The target is a DUF86 domain-containing protein, and the binder is a 69-residue helical minibinder. The site is mostly helical, bringing together the target's N-terminal and C-terminal stretches. Every structure and every effect on binding described here is computed, not measured in an experiment.

Target sequence: MDEDRLKRYWDKINLVSRRSNEIKRWTAMQPDDFITDEKTKLATYKAFQEIVEACMDMVAMICKDSKIPPKDDYTNIDLLGNIISFKNMKKTLIEANGLRNRLVHRYNTTDDLLAFESIKEILPGISKFIEGVKKWIRQTLKE

Starting binder: MRKRKPTKEEKEELDELLDAAVDLFFELGDPPNEALDEPDGGDPELIRMLSALGDAAFAAIMSVVKARR

The site mixes hydrophobic target residues, such as L6, W10, I137 and L141, with charged ones, such as E3, K7, R138 and K142. Each variant makes an edit to the running best, initially the starting binder, and is compared with it.

Binder D23, in the first helix, forms a salt bridge with target R138. Would the binder bind better or worse after D23→S?

Prediction: Neither; it should be similar. Serine hydrogen-bonds to R138 instead, so a neutral polar partner seems enough here. D23 stays.

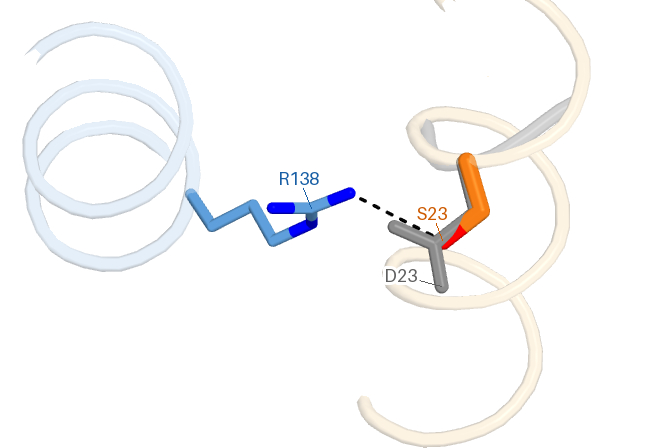
D23→S beside target R138, with the old side chain in gray, the new one in orange and target residues in blue. Dashes in these pictures mark polar contacts in a single prediction; a bond that most other predictions lack is treated as absent in the text.

Binder I61, in the second helix, only grazes target L6 and L141. Is I61→F predicted to strengthen or weaken binding?

Prediction: Weaken it. The variant cannot be placed reliably on the target. A light contact need not mean spare room, and the rigid ring may be too bulky. I61 stays.

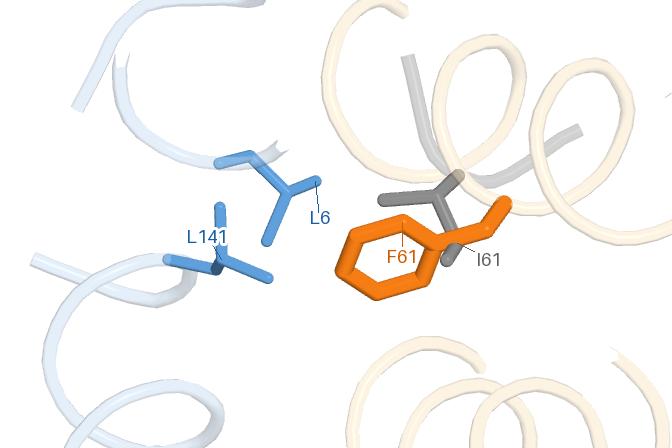
I61→F near target L6 and L141, with the variant laid onto the earlier design's pose.

Binder L18, in the first helix, rests against target L141 and K142. Is the effect of L18→A on affinity positive, negative or null?

Prediction: Strongly negative, and the binding position becomes uncertain. Alanine is probably too short to cover L141 and the hydrocarbon stem of K142. L18 stays.

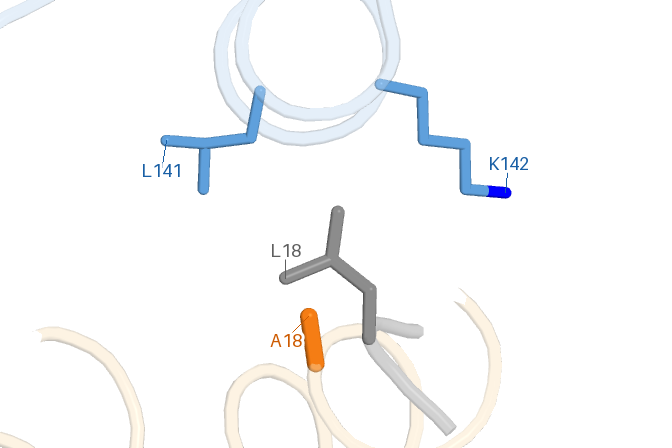
L18→A beside target L141 and K142.

Would L18→R, replacing the same leucine against target L141 and K142, make a stronger or a weaker candidate?

Prediction: Much weaker, it seems, with no dependable model of the complex. Arginine has ample length, but it would bring a positive charge to a greasy contact beside positive K142. The edit is dropped.

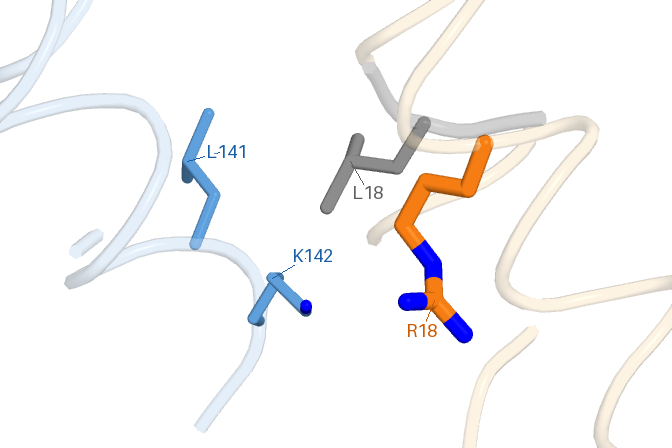
L18→R beside target L141 and K142.

Binder D15, a helical turn before L18, lies against target K142. Is there any binding penalty from D15→R?

Prediction: Yes, a penalty. No trustworthy arrangement emerges, so the new contacts are unknown. Reversing the charge plausibly turns attraction to K142 into repulsion. D15 stays.

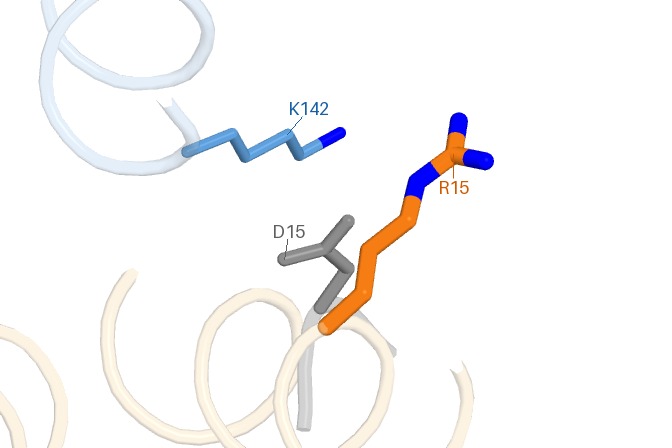
D15→R beside target K142.

Binder F58, in the second helix, sits against target E3, L6 and K7. After F58→M, does the binder bind more or less avidly?

Prediction: More avidly, it seems. Methionine meets the same residues, so the contacts alone do not explain the gain. Its flexible chain may follow this surface better than a flat ring. The variant becomes the running best.

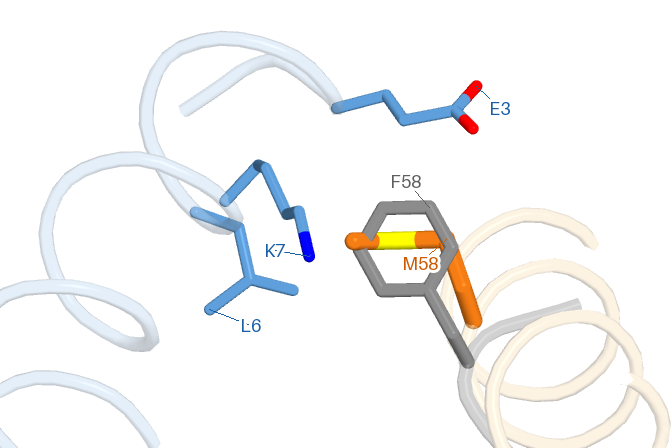
F58→M among target E3, L6 and K7.

Binder R68, late in the second helix, leans on target K142 and hydrogen-bonds to its backbone. Would the binder bind better or worse after R68→I?

Prediction: Worse, apparently. Isoleucine makes no lasting contact with the target. Binder I61 now packs against target L141, and binder R69 hydrogen-bonds to the backbone of target E143, but these gains seem not to replace arginine's reach and hydrogen bond. R68 stays.

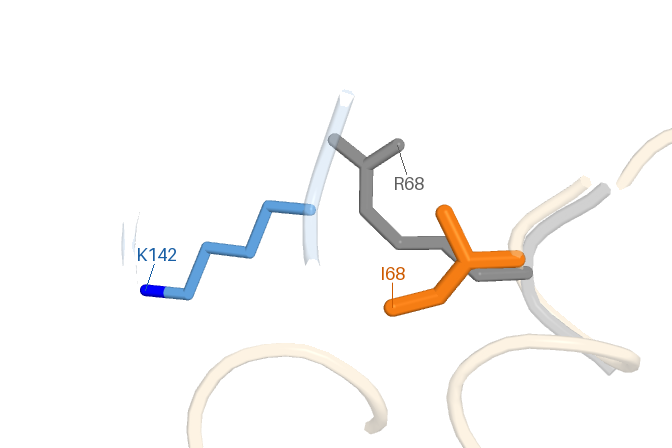
R68→I near target K142.

Binder M58 now covers target E3, L6 and K7. Is M58→Y predicted to strengthen or weaken binding?

Prediction: Weaken it. Tyrosine keeps those contacts and even adds a hydrogen bond to the backbone of E3. Both aromatic residues have fared worse than methionine, which suggests that fit matters more here than an extra polar bond. M58 stays.

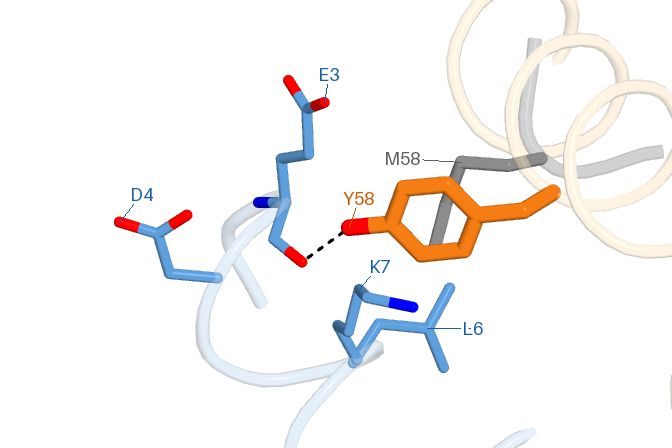
M58→Y among target E3, D4, L6 and K7.

Binder L18 still rests against target L141 and K142. Is the effect of L18→K on affinity positive, negative or null?

Prediction: Strongly negative. The model cannot settle on how the proteins meet. Like arginine, lysine probably suffers from carrying a positive charge into a nonpolar contact on an already basic stretch of the target. The edit is dropped.

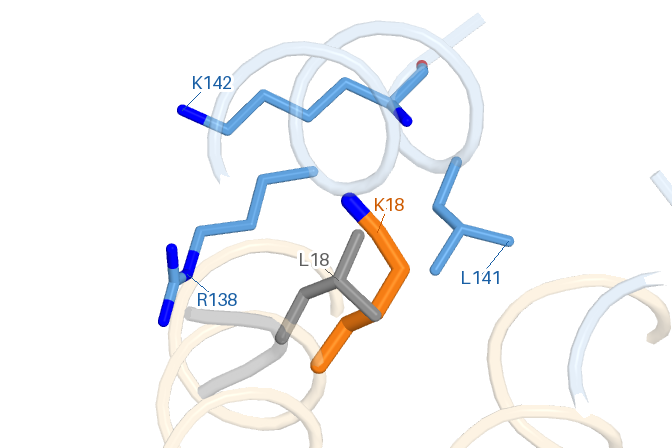
L18→K near target R138, L141 and K142.

Would L18→E, putting an acid where the leucine meets target L141 and K142, make a stronger or a weaker candidate?

Prediction: Much weaker, it seems, again without a reliable placement. A charge complementary to K142 apparently cannot make up for losing nonpolar cover over L141. L18 stays.

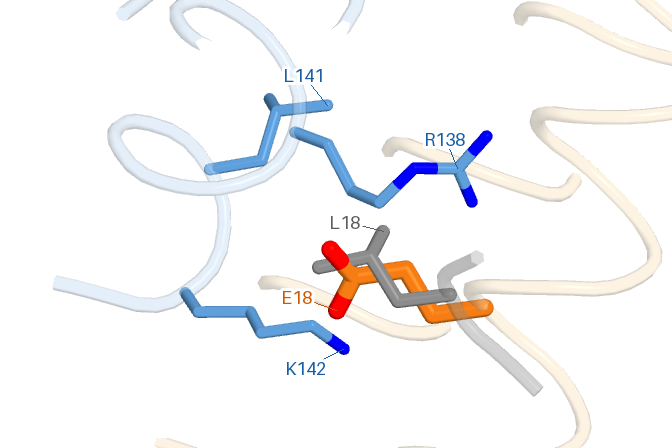
L18→E near target R138, L141 and K142.

Is there any binding penalty from L18→H, which swaps the leucine on target L141 and K142 for a ring?

Prediction: Yes, a large one, and the arrangement of the complex is in doubt. Histidine supplies bulk and is mostly uncharged, but it is flat and polar. The position seems to need both leucine's size and its hydrophobicity, and L18 stays.

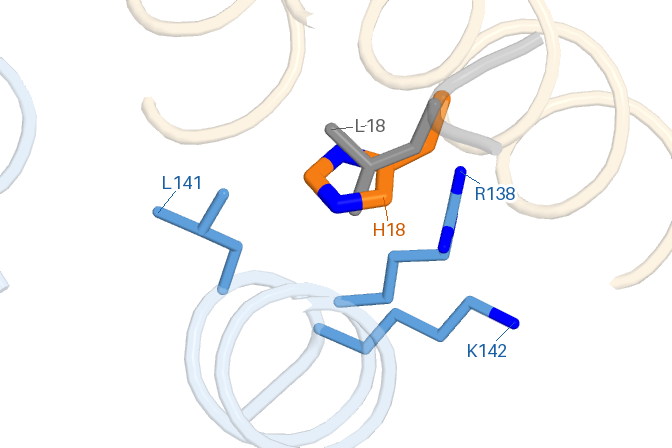
L18→H near target R138, L141 and K142.

Binder V65 touches target L141 from the second helix. After V65→I, does the binder bind more or less avidly?

Prediction: Apparently neither; binding looks unchanged. Isoleucine also packs against L141, and its extra carbon seems to be tolerated without adding anything useful. V65 stays.

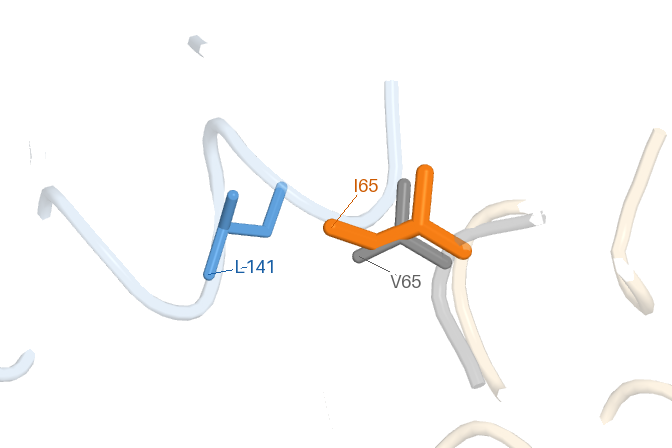
V65→I beside target L141.

Binder F25, in the first helix, lies against target L6 and W10, and its backbone hydrogen-bonds to W10. Would the binder bind better or worse after F25→L?

Prediction: Much better. Leucine preserves all of these contacts. Elsewhere, binder D19 gains a salt bridge and a backbone hydrogen bond with target R138, and binder D37 forms a salt bridge with target R25. The smaller side chain may let the whole helix seat more closely. This variant becomes the running best.

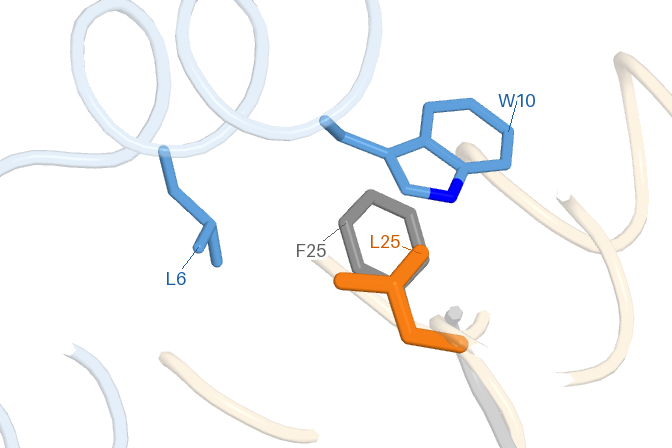
F25→L beside target L6 and W10.

Binder L36 has no persistent contact with the target. Is L36→K predicted to strengthen or weaken binding?

Prediction: Neither; binding stays about the same. Lysine just brushes target R25, and the salt bridge from binder D37 to R25 disappears. That bridge therefore seems to contribute little, and is unlikely to explain the gain from F25→L. L36 stays.

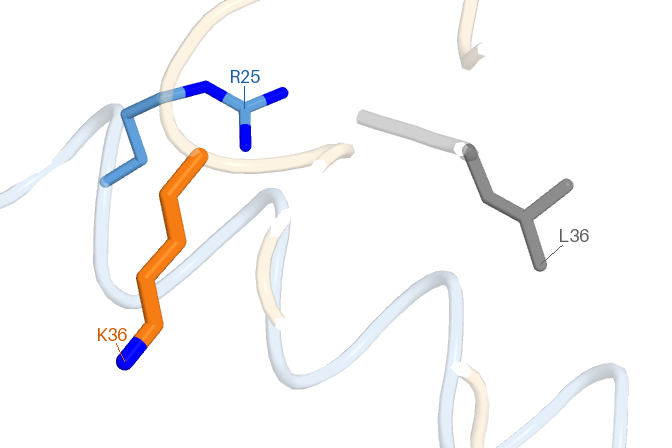
L36→K near target R25, with the old binder laid onto the new pose.

Binder M62, in the second helix, packs against target D2 and E3. Is the effect of M62→Q on affinity positive, negative or null?

Prediction: Negative. Glutamine keeps E3 but loses D2, and a hydrogen bond from binder D30 to target S17 also goes. Even beside acidic residues, a nonpolar chain may pack better against their carbon atoms than an amide does. M62 stays.

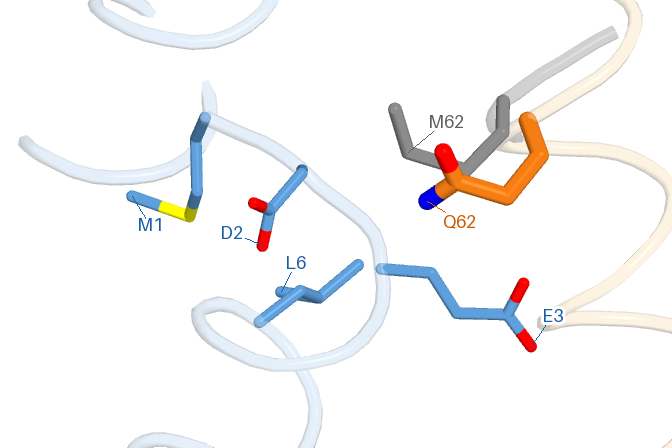
M62→Q near target M1, D2, E3 and L6.

Binder E45, in the second helix, makes no regular contact with the target. Would E45→K make a stronger or a weaker candidate?

Prediction: Neither; it seems equivalent. Lysine does not engage the target either, and this far from the interface a charge reversal appears to matter little. E45 stays.

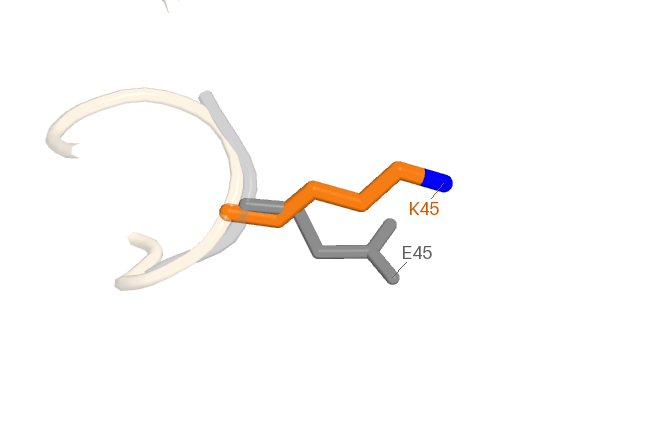
E45→K, with no target residue close enough to be drawn.

Binder D19, in the first helix, forms salt bridges with target R138 and K142 and a backbone hydrogen bond with R138. Is there any binding penalty from D19→E?

Prediction: None, and no bonus either. Glutamate retains the salt bridges and packs against K142, though the backbone hydrogen bond is lost. Either acid seems able to serve this basic patch. D19 stays.

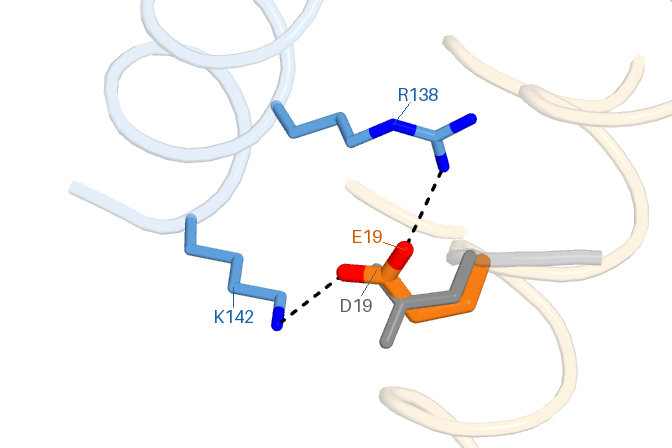
D19→E beside target R138 and K142.

Binder L18 contacts target L141 and K142 as before, but the running best now includes L25. After L18→E in this setting, does the binder bind more or less avidly?

Prediction: Less avidly, it seems, though the drop is smaller than before. Glutamate forms a salt bridge with K142 but gives up the packing on L141. Binder D19 loses its salt bridge to target R138, and binder R68 ends up near the like charge of K142. The improved fit from L25 may cushion the loss, but the new ion pair still appears a poor trade for hydrophobic contact. L18 stays.

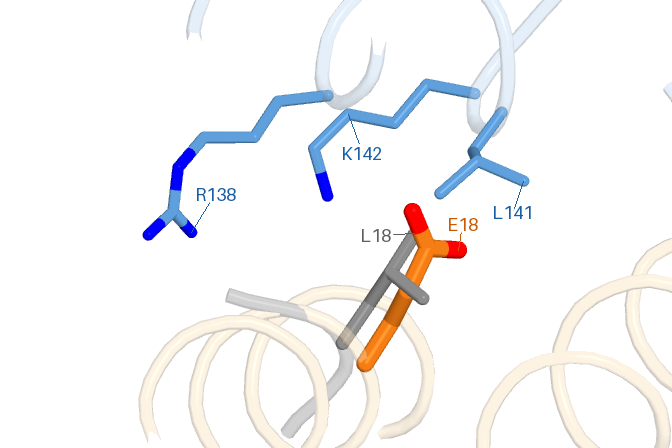
L18→E in the L25 binder, near target R138, L141 and K142.

Binder P32, toward the end of the first helical segment, has no stable contact with the target. Would the binder bind better or worse after P32→I?

Prediction: Better. Isoleucine packs against target W10. Binder N33 now hydrogen-bonds to the backbone of target N14, and binder N33 and L36 both settle against target R18, while the bond from binder D30 to target S17 is lost. The gain may come from covering more of the tryptophan, from freeing the backbone of proline's constraint, or from both. The variant becomes the running best.

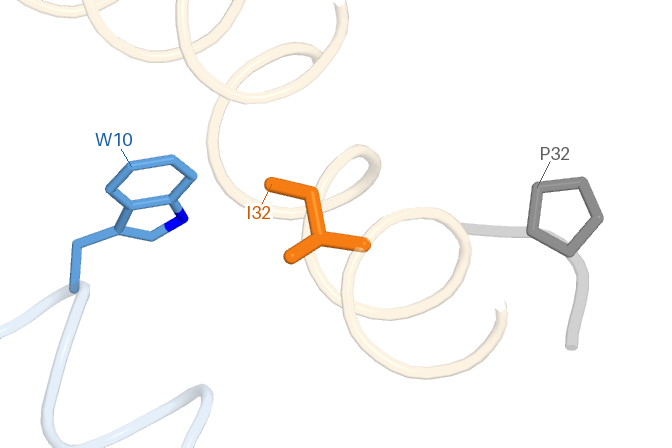
P32→I beside target W10, with the old binder laid onto the new pose.

The best design overall carries F25→L + P32→I + F58→M. It is predicted to bind far better than the starting binder, and its interface is modelled with confidence.

Final binder: MRKRKPTKEEKEELDELLDAAVDLLFELGDPINEALDEPDGGDPELIRMLSALGDAAMAAIMSVVKARR

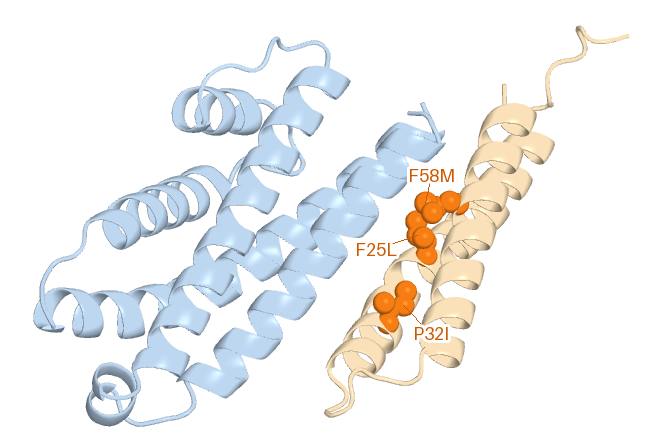
The whole final complex, with the target in pale blue, the binder in pale orange and the side chains that differ from the start as orange spheres.

For this target, the predictions favor a hydrophobic core of well-fitted, mostly nonaromatic side chains. Binder position 18 is the most sensitive one tested and wants leucine against target L141 and K142. Binder I61 and either valine or isoleucine at 65 also cover L141. Around target L6 and W10, leucine is preferred at binder position 25 and methionine at 58, with isoleucine at 32 extending the cover of W10. Methionine at 62 suits target D2 and E3. Binder F26 also lies against target W10, K134 and I137, but no alternative to it is tested.

Around that core, the predictions favor acidic or polar partners for target R138 and K142: aspartate at binder position 15, either acid at 19, and aspartate or serine at 23. Arginine at 68 is useful for reaching the backbone of K142. They argue against small, polar or charged residues at 18, a positive charge at 15, aromatic rings at 25, 58 and 61, and giving up close packing for an extra hydrogen bond or salt bridge.